Engineer: The target is a bacterial YubB ferredoxin-like domain-containing protein.

Target sequence: MKYCFVEFQVDDSKIFNALCKVFNEIKKDKDNNSWRNEEDWLIFFDRKALSHFWWPSEEEETEHFRRWFATPVEQRWTDPSLETPWDFYSMFDAFQNGEYQLIACRMVSTNRARLEFEPFSYPYGGTGAIQALVESFDFVIIAEDDGIEYTKFNL

Starting binder sequence: SLEELIEKYGRRANEAKDRQQALQKAVDFLEANPGSDDPRVVKVREGLASISLEDIIEFLREKAYGDENGDVDEAEFDAYVAEIREVVES

Computed backbone of the complex, before any changes:
């Protein structure tokens, strides 16, 4: 395997092309280290795609982080009650900060695709933002290779 | 204050979790493969020894290891960092 990847099932080529479009825009800003205003990303996501992200009210955010900071540090990473979807803008922060090069978003068979990346450091910030992007377009992730191991996801 | 902690850390909580889990996975991988010349092990060891490891440790210290008052147990955190460096350097 030449590149690391997140692999996902594709059942709609129009939606896949939309994902590729935003992937290539993220890659452009990342490769140039020149990032557009965060609100400019909204145009690539329809309302259904945006609904995959966490959009808390002020009260929801405050209560969530009250619980977070009241939870012992060693438990914060594993407590499922503290899990939230990614905040939309924070996903782009993670792409900006991740220590990897984005390579390609491409079909690998008639119904499977990969978002390919190559770390230039370890750890490189994980694959969470990459997964969040893919899932926001309603694709089901079936595997990844994060540079340490190949992992099949249960469907 | 809680408002200050939210402003500093809230937006980056998922990134911090992802980075902590990625760091731990890389450390565990090296511990399971001491002295290995496998190209993947070598790449991970060299990556963990890079400036990016120090940046990730600094990020985790400031953004994710604070208690409910924003205080970090310095001795506990320093011991954790020392353990990671020892794995990387072996």
């Amino acid at each position: 395997m030449k590149y690391c990847f997140v692999e996902f099932q594709v059942d709609d080529s129009k939606i896949f092309n939309a994902l590729c479009k935003v992937f290539n825009e993220i890659k452009k800003d990342k490769d140039n280290n020149s990032w557009r205003n965060e609100e400019d990303w909204l145009i690539f996501f329809d309302r259904k795609a945006l609904s995959h992200f966490w959009w808390p009210s002020e009260e929801e955010e405050t209560e969530h982080f009250r619980r977070w900071f009241a939870t012992p540090v060693e438990q914060r990473w594993t407590d499922p009650s503290l899990e939230t979807p990614w905040d939309f803008y924070s996903m782009f922060d993670a792409f900006q900060n991740g220590e990897y090069q984005l390579i390609a978003c491409r079909m690998v068979s008639t119904n499977r695709a990969r978002l390919e990346f190559e770390p230039f450091s370890y750890p490189y910030g994980g694959t969470g933002a990459i997964q969040a992007l893919v899932e926001s377009f309603d694709f089901v992730i079936i595997a990844e290779d994060d540079g340490i191991e190949y992992t099949k996801f249960n469907l | 204050s809680l408002e200050e902690l939210i402003e500093k850390y809230g937006r980056r909580a998922n990134e911090a979790k992802d980075r902590q889990q990625a760091l731990q996975k890389a450390v565990d991988f090296l511990e399971a493969n001491p002295g290995s010349d496998d190209p993947r092990v070598v790449k991970v060891r060299e990556g963990l020894a890079s400036i990016s490891l120090e940046d990730i440790i600094e990020f985790l210290r400031e953004k994710a290891y604070g208690d409910e008052n924003g205080d970090v147990d310095e001795a506990e955190f320093d011991a954790y960092v020392a353990e990671i460096r020892e794995v990387v350097e072996s």

Analyst: The structures and every effect on binding are computational predictions, not measurements.

Engineer: What do L5W, R19Q and Y65V do to the starting binder?

Analyst: Together they are computed to be neutral. On the binder's first helix, Gln19 gives up arginine's salt bridge to target Glu99 and hydrogen bond to the Asn97 backbone. In a loop, Val65 loses target Trp77. The larger Trp5 adds packing against target Phe65, which may compensate. The starting design remains the parent.

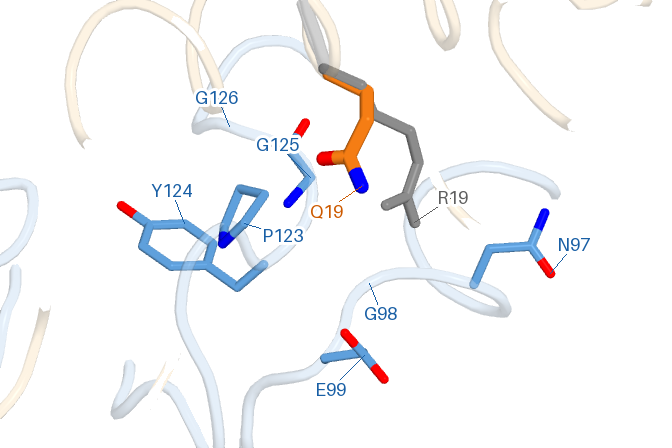
R19Q near target Asn97, Glu99 and Gly125, with the old side chain gray, the new one orange and target residues blue. Dashes in these pictures mark polar contacts in a single prediction; the description keeps to bonds found in a majority of the models.

Engineer: How about L23Y, K43L and E68V?

Analyst: That variant is computed to be unfavorable. Tyr23 still meets target Pro123 and Val68 adds target Ala70, but Leu43, on the second helix, loses lysine's salt bridge to target Glu118 and most of its contact with Tyr122. The missing charge pair is a plausible cause, though no mutation is isolated.

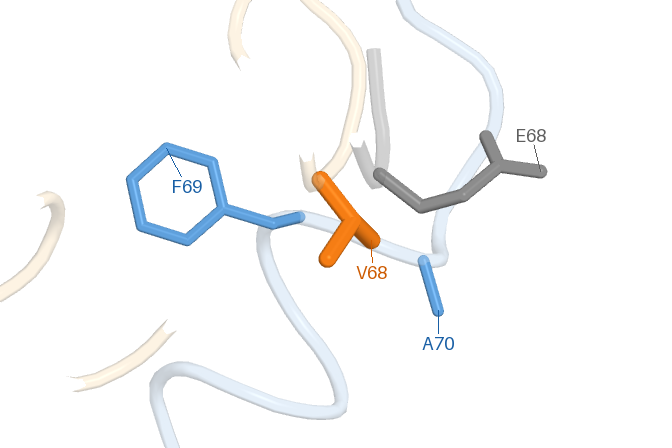
E68V beside target Phe69 and Ala70.

Engineer: And R12K alone?

Analyst: It comes out neutral in the prediction. Arginine only grazes target Asn97, and lysine keeps the positive charge while grazing Asp93 as well, so little changes at this edge of the interface.

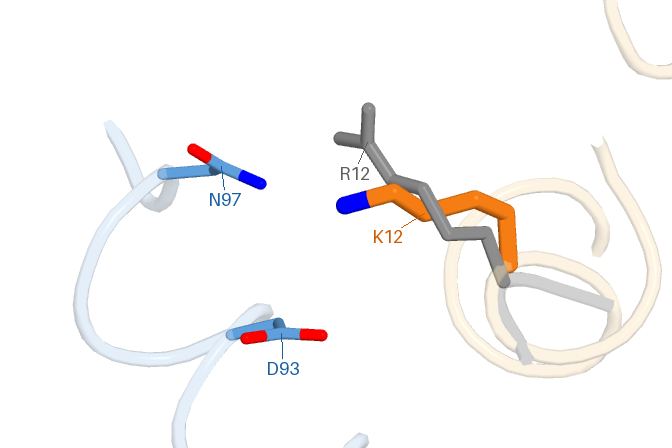
R12K beside target Asp93 and Asn97.

Engineer: What happens with L2Y, R11Y and N14M, all on the first helix?

Analyst: The computed effect is neutral. Binder position 11 trades salt bridges with target Glu38 and Asp93 for packing against Pro56, Glu61 and Asp87. Met14 drops asparagine's hydrogen bonds but stays on target Trp86, and Tyr2 adds target Thr62. New packing may offset the lost polar contacts.

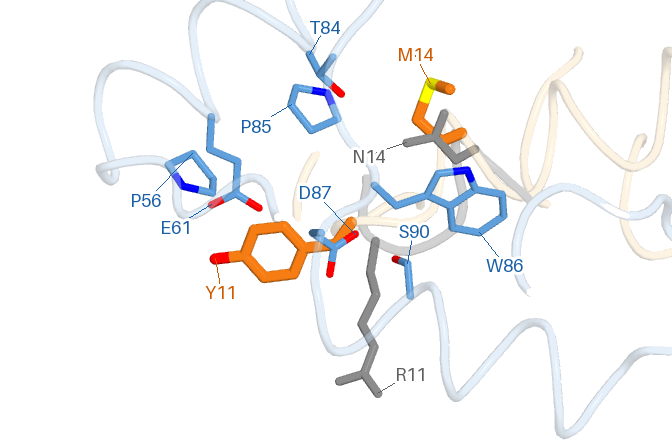
R11Y and N14M among target Pro56, Glu61, Trp86 and Asp87.

Engineer: What does E68F do in the binder's loop?

Analyst: It is computed to make no real difference. Glutamate already rests against target Phe69, and phenylalanine extends that contact to Ala70. More hydrophobic surface here seems to earn little.

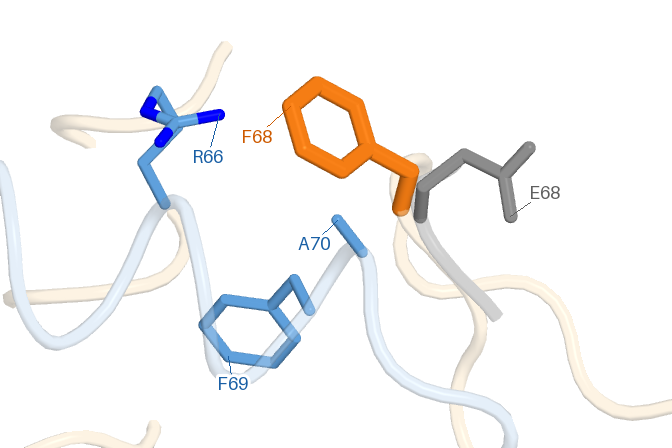
E68F near target Arg66, Phe69 and Ala70.

Engineer: And G66I, in the same loop?

Analyst: This mutation is computed to be favorable, and the variant becomes the parent. Like glycine, Ile66 hydrogen-bonds through its backbone to target Arg76, so its own contacts don't explain the gain. Elsewhere, binder Leu2 reaches target Phe65 and binder Gln21 bonds to the target's Trp77 backbone. Replacing a flexible glycine may steady the loop.

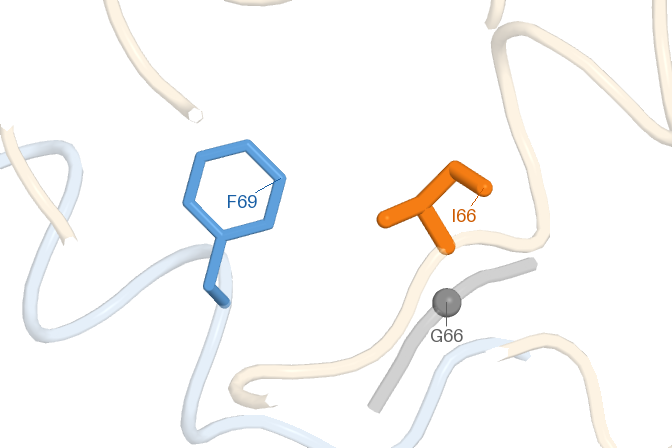
G66I near target Phe69.

Engineer: How does V44E fare on that parent?

Analyst: Neutral is the computed result. On the second helix, Glu44 keeps valine's packing against target Tyr122 and also reaches Ile148, while binder Ser52 loses its hydrogen bond to target Ser121. Glutamate's carbon stem can apparently stand in for valine.

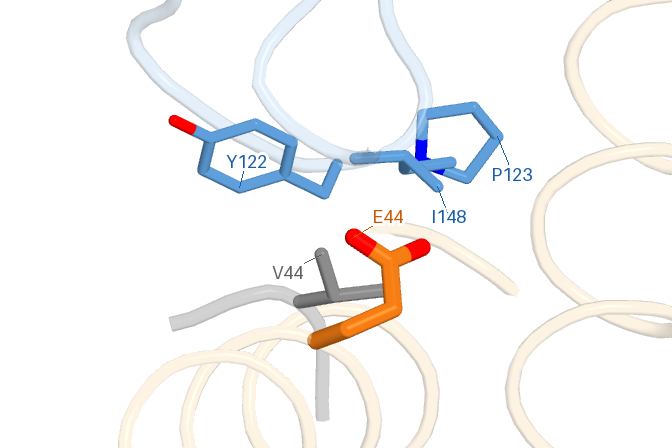
V44E beside target Tyr122, Pro123 and Ile148.

Engineer: What about I6N, R11Y and K17Y?

Analyst: They are computed to be unfavorable as a set. Tyr17 stays on target Trp77, but polar Asn6 loses target Glu61, and binder Leu5 and Ala13 come off target Phe69 and Phe65. Tyr11 again forfeits arginine's salt bridges, now with little packing in return. Since R11Y also appears in a neutral variant, looser packing along the helix may be the difference.

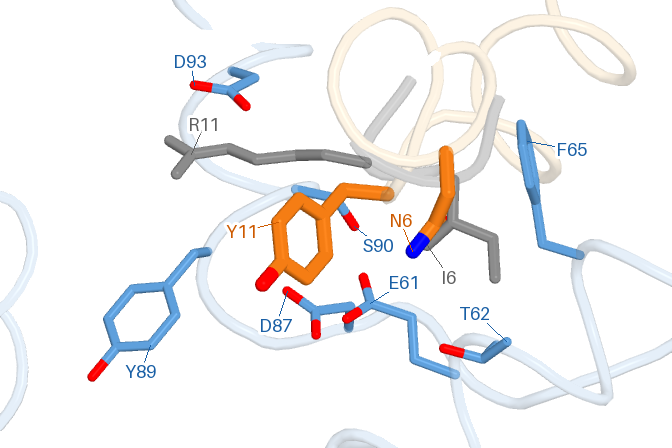
R11Y and I6N near target Glu61, Phe65, Ser90 and Asp93.

Engineer: What comes of G10F?

Analyst: The prediction is unfavorable. Gly10, on the first helix, just brushes target Phe65, whereas phenylalanine presses against target Trp54, Pro56 and Glu61. Meanwhile, binder Gln21 and Glu68 lose hydrogen bonds to the target backbone. The bulky ring may win its contacts by nudging the binder out of place.

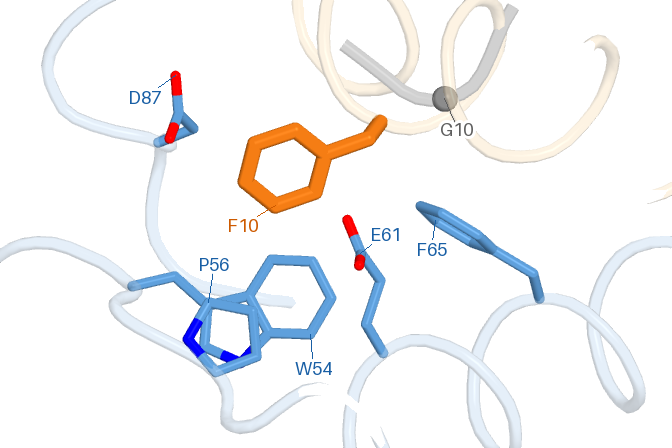
G10F among target Trp54, Pro56, Glu61 and Phe65.

Engineer: And Q20Y, Y65A and I66G together?

Analyst: This combination is computed to be unfavorable. Tyr20 and Ala65 both keep contact with target Trp77, and the backbone hydrogen bond to target Arg76 shifts from binder position 66 to 65. Farther off, binder Leu48 loses target Pro123. Undoing G66I probably contributes, though the other mutations may too.

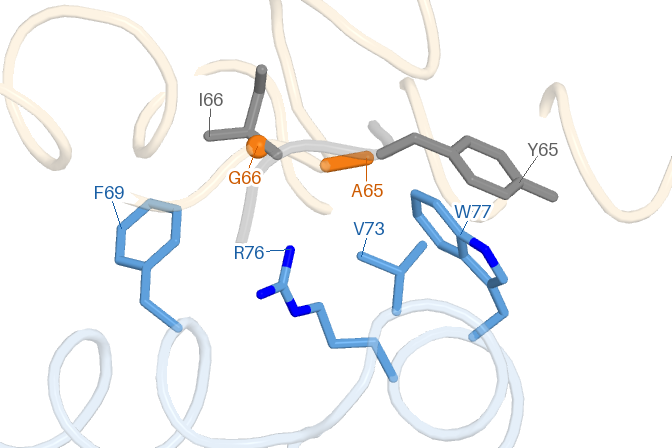
Y65A and I66G near target Phe69, Val73, Arg76 and Trp77.

Engineer: What does Q21R do on the first helix?

Analyst: Its computed effect is favorable, so it joins G66I in the parent. Arg21 keeps glutamine's hydrogen bond to the target's Trp77 backbone and adds a salt bridge to Glu83. Nearby, binder Lys17 gains target Trp68 and a bond to the Leu82 backbone. A long, positive side chain seems well suited to reaching both a backbone carbonyl and an acid.

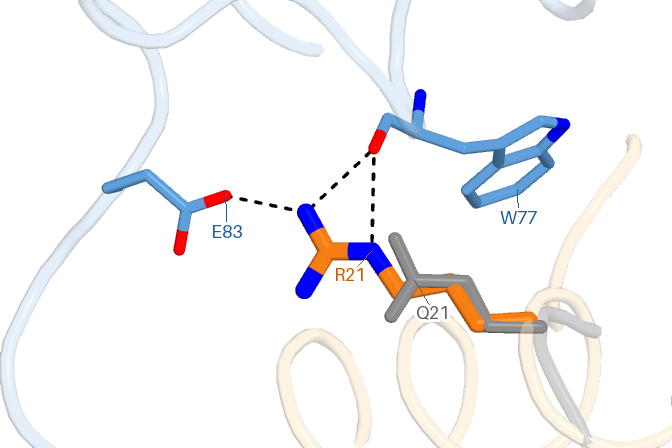
Q21R beside target Trp77 and Glu83.

Engineer: How do N14D, L23G and R40V compare with that parent?

Analyst: Unfavorably, by the computation. Asp14 exchanges hydrogen bonds with target Thr84 and Pro85 for one to the Asp87 backbone. Gly23 has no side chain to cover target Pro123, and Val40 meets target Ile148 but loses arginine's salt bridge to Asp145. Lost packing or a more negative binder facing an acidic surface could each be responsible.

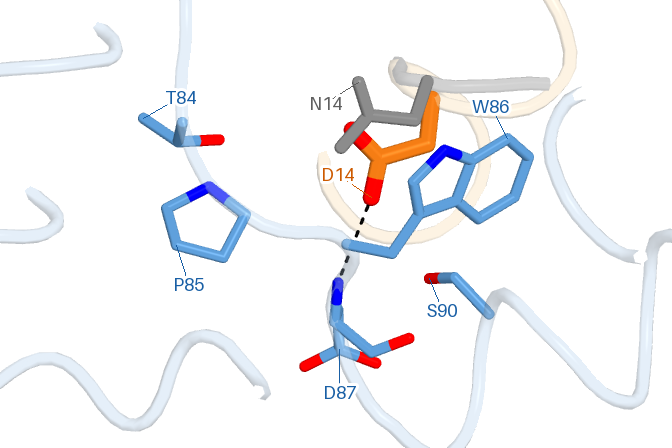
N14D near target Thr84, Pro85, Trp86 and Asp87.

Engineer: What about D18Y, L23V and A64Q?

Analyst: These are also computed to be unfavorable. Tyr18 lies against target Trp86 and Gly128 but lacks aspartate's hydrogen bond to the Gly128 backbone. Val23 retains target Pro123, while Gln64, on the third helix, loses target Trp77. A small hydrogen-bond acceptor may fit that glycine-rich stretch better than a ring, but the effects can't be separated.

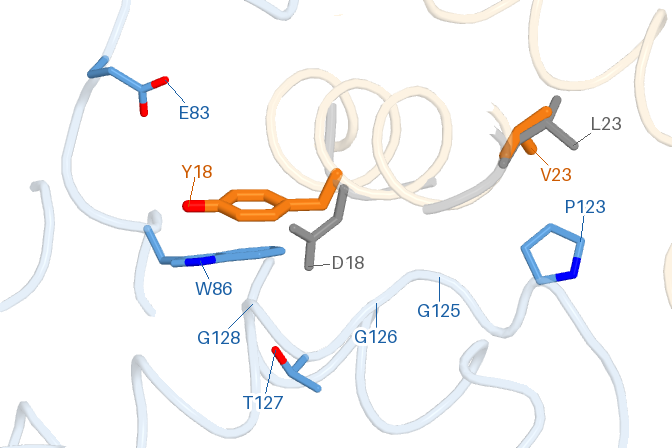
D18Y and L23V near target Trp86, Pro123, Gly126 and Gly128.

Engineer: And I51D, D55G and E76A?

Analyst: The trio is computed to be favorable and is carried forward. Binder positions 51 and 55, on the third helix, make no consistent target contact before or after. On the fourth helix, Glu76 sits near target Glu74, and alanine removes that like-charge pairing while hardly touching it. Reduced repulsion is a reasonable inference, although E76A is never seen alone.

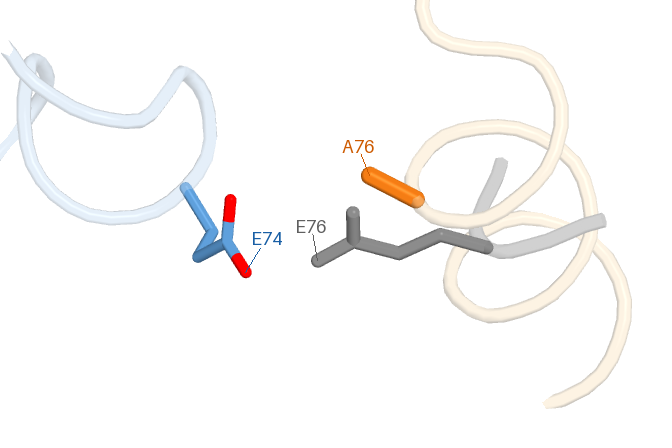
E76A near target Glu74.

Engineer: What is the result for L2Q, D18S and E68M?

Analyst: The variant is predicted to be unfavorable. Met68 keeps target Phe69, but polar Gln2 loses leucine's contact with target Phe65. Ser18 bonds to the target backbone at Gly125 instead of Gly128 and no longer rests on Gly126. Either loss could matter.

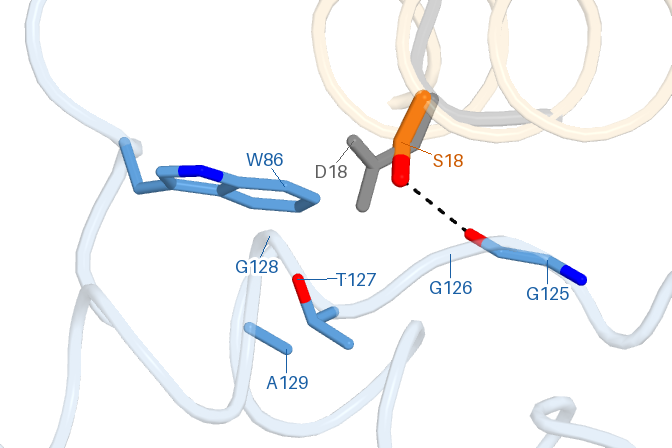
D18S among target Trp86, Gly125, Gly126 and Gly128.

Engineer: How does N14P fare?

Analyst: It is computed to be neutral, so the parent stays. Pro14 loses the hydrogen bonds to target Thr84 and Pro85, keeps Trp86 and adds Ser90. Proline often disrupts helices, yet no net cost shows here. As with N14M, those hydrogen bonds look dispensable.

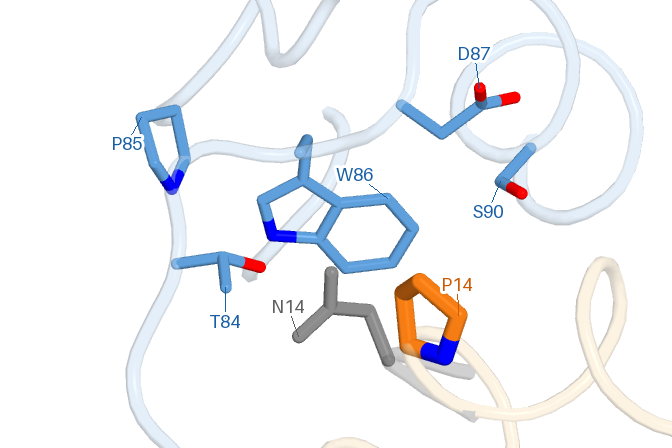
N14P near target Thr84, Pro85, Trp86 and Ser90.

Engineer: Which design is best overall?

Analyst: The one carrying Q21R, I51D, D55G, G66I and E76A. It is computed to be far more favorable than the start, and its interface is predicted with confidence.

Final binder sequence: SLEELIEKYGRRANEAKDRQRALQKAVDFLEANPGSDDPRVVKVREGLASDSLEGIIEFLREKAYIDENGDVDEAAFDAYVAEIREVVES

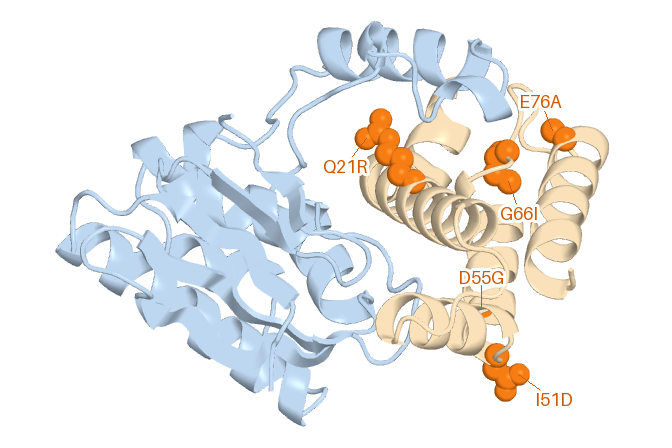
The final complex, with the target pale blue, the binder pale orange and side chains that differ from the start as orange spheres.

Engineer: So what does this target want from a binder?

Analyst: The predictions favor a long first helix that carries most of the interface. Its hydrophobic Leu2, Leu5, Ile6, Tyr9 and Ala13 cover target Phe65 and Phe69. Binder Asp18 bonds to the target's Gly128 backbone, and binder Leu23 covers target Pro123. Every variant replacing Asp18 or Leu23 is computed to be unfavorable, though always alongside other mutations.

They also favor positive side chains facing the target's acids. The clearest case is binder Arg21 with target Glu83, with weaker evidence for binder Arg40 and Lys43 opposite target Asp145 and Glu118. In the binder's loop, isoleucine is preferred to glycine at position 66, while binder positions 12, 14, 44 and 68 tolerate some change.

The predictions argue against a bulky ring at binder position 10 and, more tentatively, against polar replacements facing target Phe65 or negative charge beside target Glu74.